# Side-chain substitutions in a minibinder against a sugar-phosphate isomerase

The target was an RpiB/LacA/LacB family sugar-phosphate isomerase from Eubacteriales, possibly one domain of a larger protein. Its site comprised helical segments and neighboring loops.

Target sequence: MKKHFENKKFVMASELSGYGLKEILKKYYSGKGYEIIDVGTTDPENPVSYYDAGAKAAEAVRDGAAEFGIVICGTGMGVCMAANRIPGIYCSICESIHTAKLARQINNANVLALGANIVAPELAKAMADTFIETDFLEGFPASEHDGLVEAIERLGEIERTAYTKYYA

Starting binder, 86 residues: MEGLSEEERALAKKYARKIMSALDRLVAGEEDDIKIIFEITGYINLFKANDLDEVYNKLYSIKQNAETYEEMHDKMYEVLEEVMKS

Folding the sequences together gives this model.
Amino acid sequence: MKKHFENKKFVMASELSGYGLKEILKKYYSGKGYEIIDVGTTDPENPVSYYDAGAKAAEAVRDGAAEFGIVICGTGMGVCMAANRIPGIYCSICESIHTAKLARQINNANVLALGANIVAPELAKAMADTFIETDFLEGFPASEHDGLVEAIERLGEIERTAYTKYYA
Amino acid sequence: MEGLSEEERALAKKYARKIMSALDRLVAGEEDDIKIIFEITGYINLFKANDLDEVYNKLYSIKQNAETYEEMHDKMYEVLEEVMKS
Repeated sequence: MKKHFENKKFVMASELSGYGLKEILKKYYSGKGYEIIDVGTTDPENPVSYYDAGAKAAEAVRDGAAEFGIVICGTGMGVCMAANRIPGIYCSICESIHTAKLARQINNANVLALGANIVAPELAKAMADTFIETDFLEGFPASEHDGLVEAIERLGEIERTAYTKYYA
Repeated sequence: MEGLSEEERALAKKYARKIMSALDRLVAGEEDDIKIIFEITGYINLFKANDLDEVYNKLYSIKQNAETYEEMHDKMYEVLEEVMKS
């Protein structure tokens, strides 16, 4: 189970209302030496919908093109829902630095969802910095690690069972 | 606006026109106002993305503090008309 993001490379996506915040973050992280895979929207005259933005970013993470992703729409809710349809994706919508940290520490989230109408750009930078820099299990004593890992494994079992039960 | 290329100025003017159009629709009152506010926010953020922080700060402050859509419209137009003159 991956605990740490090793590479300065990640995927970003947004629909139109999140495009400005995506471009702000893309510029910020490019200046910090990150390589950013931008799966859209890249042209605001031809925007990507929130469901395609979320799914495309999640697929890039699922397929191993990036270790993690940041997805943005107006509230963050739509892109988060879309990303979580892709197996193995744990997208967390966050509205604070504290929840961005806990999403990593407790849930090993691999996609951060942001609402461009909810968080201002400077808060988004701080939240994303925290998300990227925080490891799974960080700040927990070793005696709690097995339980936290088991919880993530149980979420995977729930996902597989649900697909078999409702779609197979 | 000093130091911007012609392309950068044209882009800023494009974003300004988009916000003006959205503000007109907002005060007309016949569309989903939350959706229009999201659209306005998106274009305001593009000024910050293009290093136009002074314009961004003015527009964002108006968005947060205007008590009516008419006030938001009129105050943002003052800022945006300065962009159009650049």

Every structure and binding outcome here was computed, and none was measured. The starting design, which served as the first lead, had no reliable modelled pose on the target.

## 1. Binder position 18

The first variant put tyrosine in place of Lys18 in helix 1, which had no assignable contacts. It was predicted to bind about as well as the current lead. The pose remained uncertain, and the substitution was not kept.

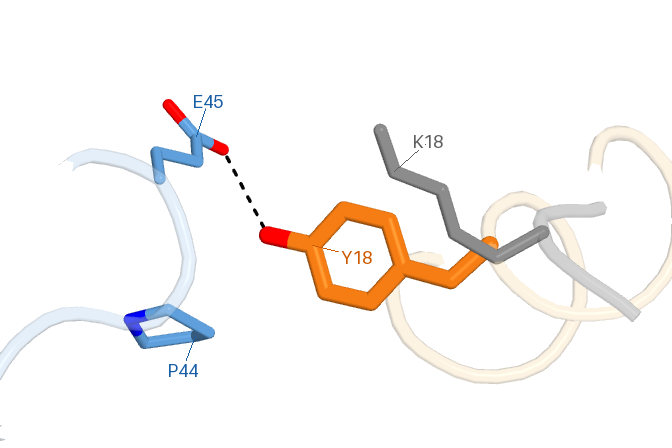
Tyrosine (orange) in place of Lys18 (gray), with target Pro44 and Glu45 (blue). Each close-up shows one of several predicted models, with close polar atoms joined by dashes; the description keeps to bonds found in a majority of the models.

## 2. Binder positions 18, 43 and 48

Tyrosine in place of Lys18 was combined with two helix 2 substitutions, tryptophan in place of Tyr43 and tyrosine in place of Lys48. Judged against the current lead, the predicted hold was firmer, and all three were carried forward.

A defined pose emerged. Tyr18 lay against target Pro44 and hydrogen-bonded to target Glu45, while Trp43 rested on target Leu16 and Pro44. Tyr48 contacted target Ile24, Pro121 and Lys125 and hydrogen-bonded to target Glu122 and Lys125. The rings plausibly covered nonpolar surface, although no single substitution could be credited.

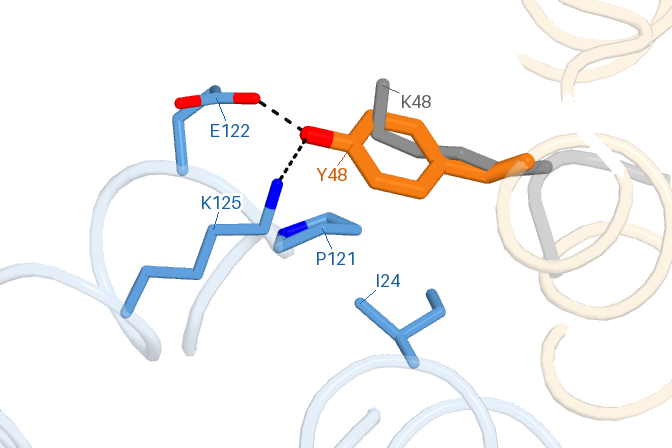
Tyrosine in place of Lys48, with target Ile24, Pro121, Glu122 and Lys125.

## 3. Binder position 38

Threonine went in place of Phe38, a helix 2 residue that rested on target Gly74, Thr75 and Asn117. The change was predicted to reduce affinity greatly. No dependable pose remained, probably because a short side chain could not cover these target loops.

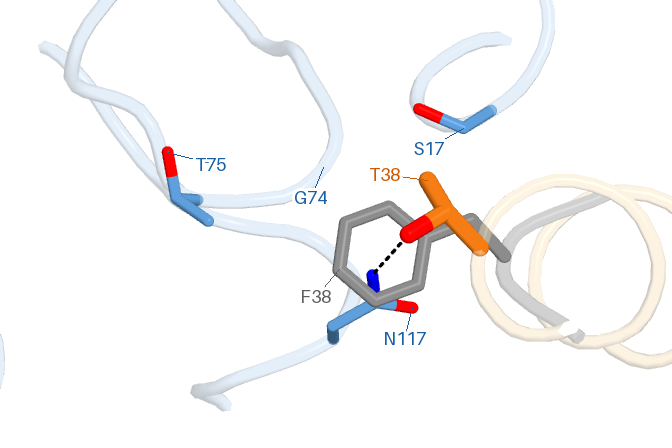
Threonine in place of Phe38, with target Ser17, Gly74, Thr75 and Asn117.

## 4. Binder positions 38, 49 and 56

This variant had tyrosine in place of Phe38, lysine in place of Ala49 and methionine in place of Tyr56. Besides Phe38's loop contacts, Ala49 in helix 2 had touched target Ile24 and made a backbone hydrogen bond to target Lys27, and Tyr56 in helix 3 had met target Pro121.

Predicted binding worsened sharply, leaving the pose unresolved. A lysine near target Lys27 might have been repelled, but the three effects could not be separated.

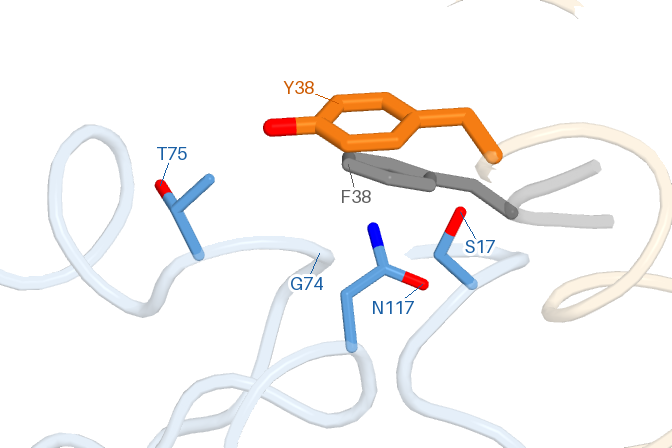
Tyrosine in place of Phe38, with target Ser17, Gly74, Thr75 and Asn117.

## 5. Binder position 48

Methionine in place of Tyr48 altered the residue spanning target Ile24, Pro121, Glu122 and Lys125. This variant was predicted to bind more loosely than the current lead.

Met48 still touched target Ile24 and Pro121 but lost both hydrogen bonds and the packing against target Lys125. A new salt bridge from binder Lys14 to target Glu45 apparently did not compensate.

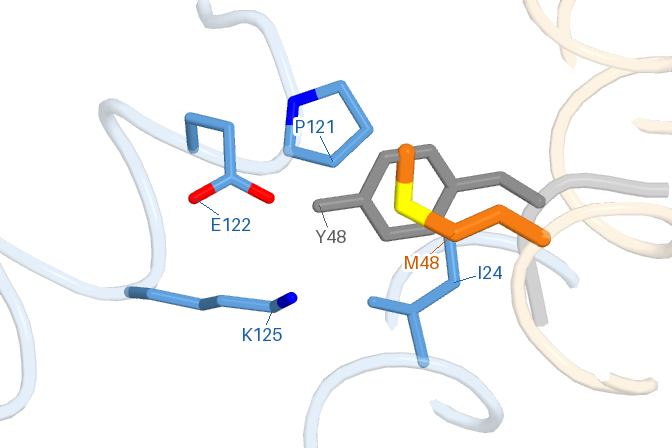
Methionine in place of Tyr48, with target Ile24, Pro121, Glu122 and Lys125.

## 6. Binder position 49

Threonine went in place of Ala49, which sat against target Ile24 and Lys27. The modelled hold was far looser, with no settled pose. A branched side chain may have crowded a spot suited to a methyl group.

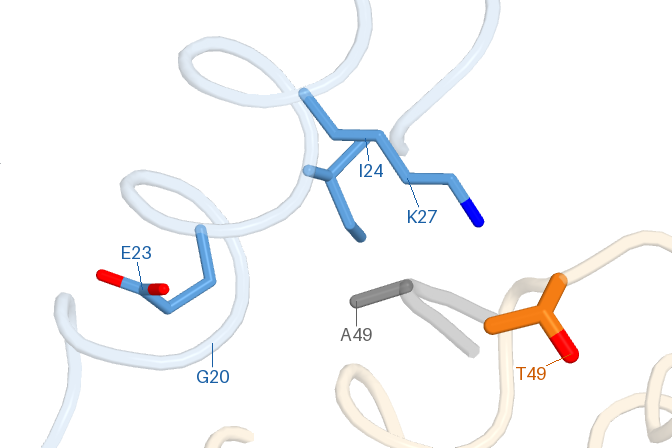
Threonine in place of Ala49, overlaid on the earlier design's pose, with target Gly20, Glu23, Ile24 and Lys27.

## 7. Binder position 48

Glutamine in place of Tyr48 exchanged the ring lying on target Ile24, Pro121 and Lys125 for an amide. This was strongly affinity-reducing in the prediction, and the pose became uncertain. Glutamine could form hydrogen bonds but probably offered too little nonpolar surface, which methionine had partly supplied.

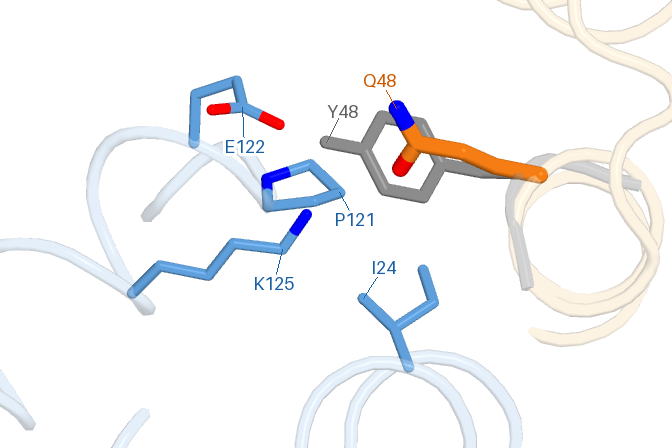
Glutamine in place of Tyr48, with target Ile24, Pro121, Glu122 and Lys125.

## 8. Binder position 38

Leucine went in place of Phe38, the ring against target Gly74, Thr75 and Asn117. Computed binding worsened greatly, and no reliable pose was found. Hydrophobicity alone seemed insufficient, suggesting that these loops needed the reach or flat face of phenylalanine.

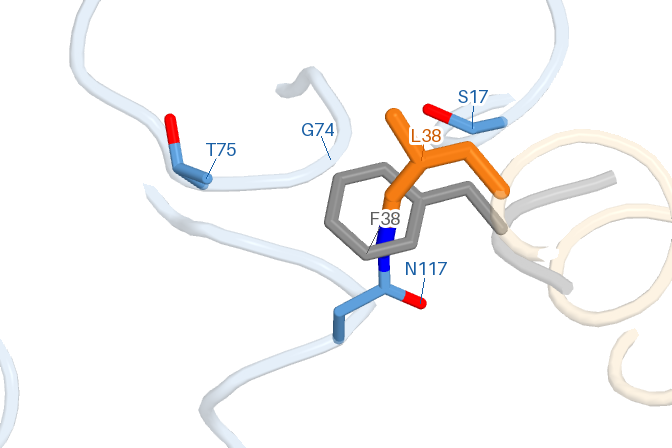
Leucine in place of Phe38, with target Ser17, Gly74, Thr75 and Asn117.

## 9. Binder position 18

Phenylalanine went in place of Tyr18, which touched target Pro44 and hydrogen-bonded to target Glu45. The variant was predicted to bind more loosely and lacked a clear pose. Because only the hydroxyl was removed, its hydrogen bond probably mattered, although Tyr18 alone had not helped the starting design.

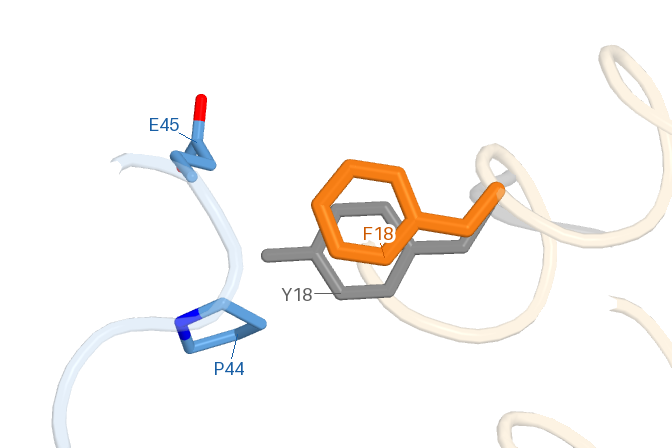
Phenylalanine in place of Tyr18, with target Pro44 and Glu45.

## 10. Binder position 14

Leucine went in place of Lys14, a helix 1 residue that only grazed target Glu45. Against the current lead, the predicted hold was much looser, and the pose was lost. So slight a contact did not explain this, though positive charge near the glutamate may have contributed.

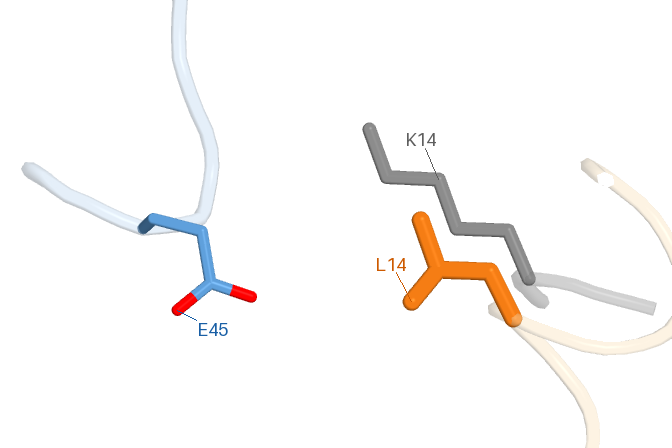
Leucine in place of Lys14, with target Glu45.

## 11. Binder position 60

Isoleucine went in place of Tyr60, a helix 3 residue without persistent target contact. The substitution enhanced predicted affinity, and this variant became the current lead. Ile60 made no lasting contact either, so the contacts left the gain unexplained.

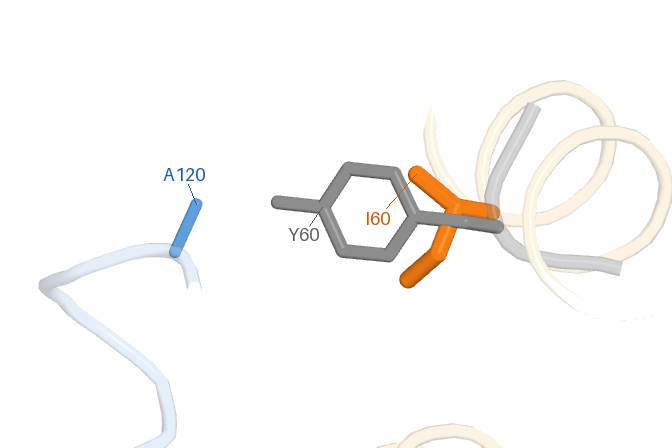
Isoleucine in place of Tyr60, with target Ala120.

## 12. Binder position 48

Lysine in place of Tyr48 restored the original residue where the ring had engaged target Ile24, Pro121, Glu122 and Lys125. Predicted binding worsened.

Lys48 lay along target Ile24 and Pro121 and formed a salt bridge with target Glu122, but lost target Lys125. Like methionine, its long chain seemed to replace only part of tyrosine's packing.

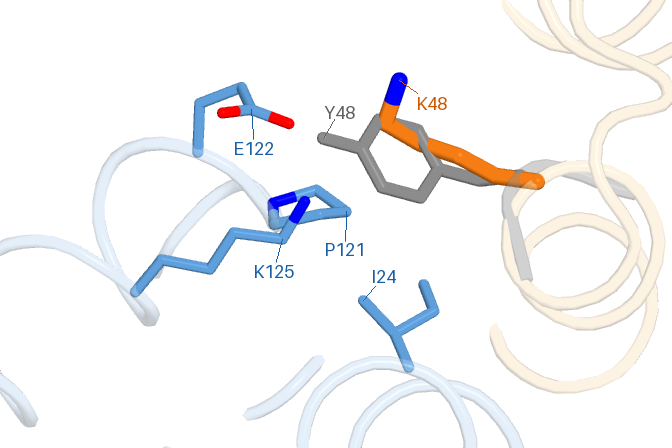
Lysine in place of Tyr48, with target Ile24, Pro121, Glu122 and Lys125.

## 13. Binder positions 21, 47 and 78

This variant carried alanine in place of Ser21 (helix 1), leucine in place of Phe47 (helix 2) and lysine in place of Glu78 (helix 4). None of the old residues consistently touched the target. It was predicted to bind far more loosely, without a dependable pose. The contacts offered no explanation, though the binder's own fold might have been disturbed.

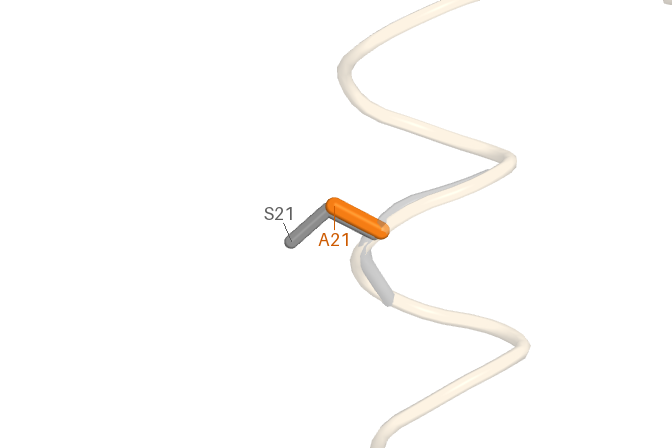
Alanine in place of Ser21, overlaid on the earlier design's pose, with no target residue near enough to draw.

## 14. Binder positions 18, 43 and 48

Three original residues returned: lysine in place of Tyr18, tyrosine in place of Trp43 and lysine in place of Tyr48. Tyr18 had bonded to target Glu45, Trp43 had covered target Leu16 and Pro44, and Tyr48 had spanned target Ile24, Pro121, Glu122 and Lys125.

The computed hold was far looser, and the pose dissolved. The loss exceeded that with Lys48 alone, suggesting that Tyr18, Trp43 or both also contributed.

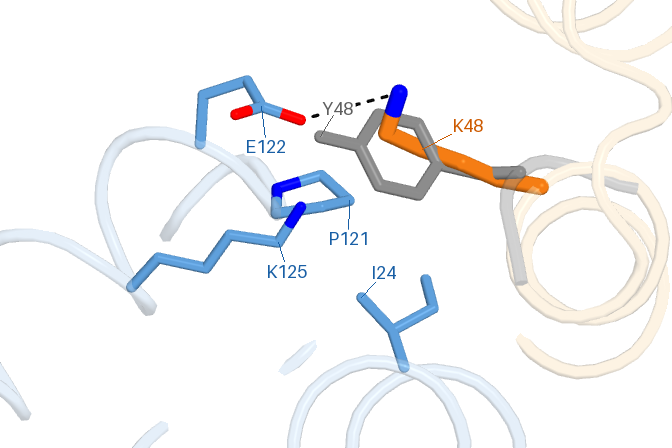
Lysine in place of Tyr48, with target Ile24, Pro121, Glu122 and Lys125.

## 15. Binder position 45

Tyrosine went in place of binder Asn45 in helix 2, which contacted target Gly20 and Ile24. The change was roughly neutral for predicted affinity and was not kept.

Tyr45 additionally reached target Leu21 and Pro121, and binder Tyr18 regained packing on target Pro44. However, binder Phe38 lost target Gly74 and Thr75, and binder Thr41 lost its hydrogen bond to target Asn117. Gains and losses apparently cancelled.

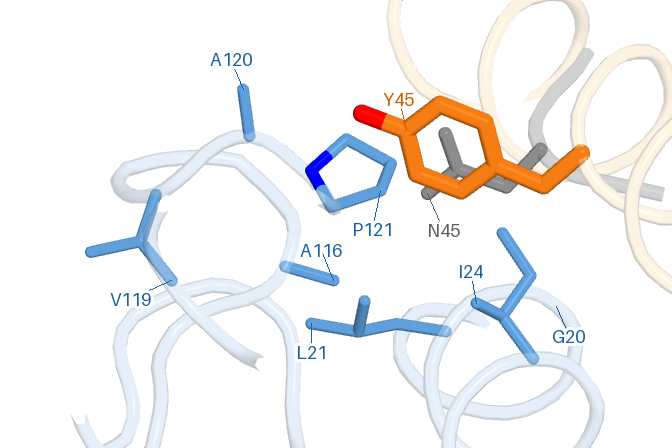
Tyrosine in place of binder Asn45, with target Gly20, Leu21, Ile24 and Pro121 among the residues drawn.

## 16. Binder position 42

Serine went in place of Gly42 in helix 2, which only brushed target Ser17 and Gly20. Predicted binding improved greatly, and the substitution was kept.

Ser42 hydrogen-bonded to the backbone of target Leu16, Tyr19 and Gly20 and nestled against target Ser17. Binder Tyr18 also gained packing on target Glu45, and binder Phe38 on target Ser17. The small hydroxyl probably satisfied exposed backbone groups without forcing the proteins apart.

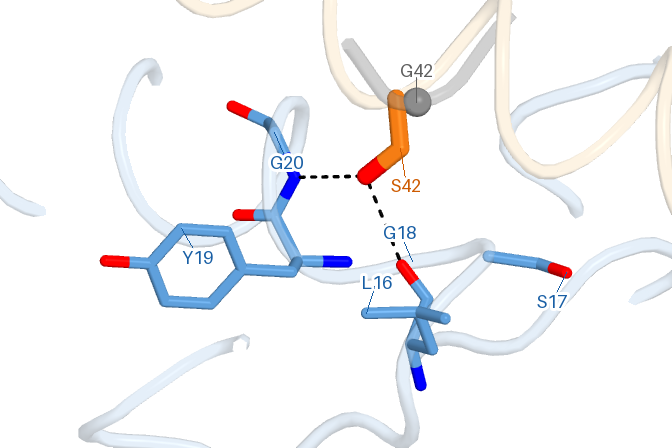
Serine in place of Gly42, with target Leu16, Ser17, Gly18, Tyr19 and Gly20.

## What the target wanted from a binder

The best design was the serine variant, carrying Tyr18, Ser42, Trp43, Tyr48 and Ile60. It had a confidently modelled interface and was predicted to bind far better than the start.

Final sequence: MEGLSEEERALAKKYARYIMSALDRLVAGEEDDIKIIFEITSWINLFYANDLDEVYNKLISIKQNAETYEEMHDKMYEVLEEVMKS

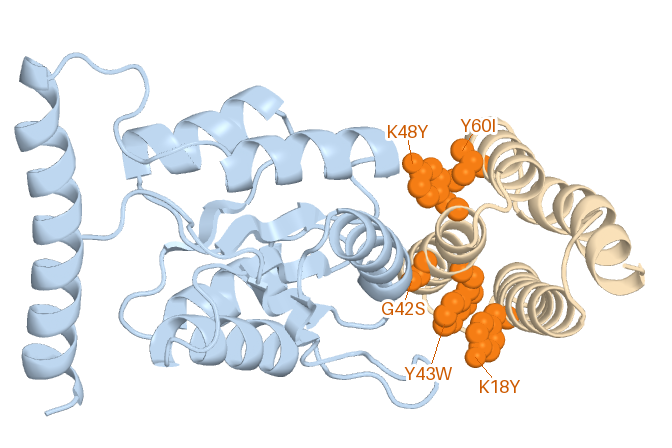
The final complex, with the target pale blue, the binder pale orange and side chains differing from the start as orange spheres.

The predictions favored an interface built on binder helix 2: phenylalanine at 38 against the target loops, serine at 42 for backbone hydrogen bonds, a small alanine at 49, and tyrosine at 48 to combine packing with polar contacts. Tryptophan at 43 covered target Leu16 and Pro44, though it was never tested alone. Binder Glu39, Thr41, Asn45, Leu46 and Tyr56 added contacts, and binder Asp51 formed a salt bridge with target Lys27.

Elsewhere on the binder, the predictions favored tyrosine at 18 and lysine at 14 near target Glu45, and isoleucine at 60 for reasons unknown. They disfavored smaller nonaromatic residues at 38 and 48, added bulk at 49, loss of the hydroxyl at 18, and treating residues with little target contact as free to change.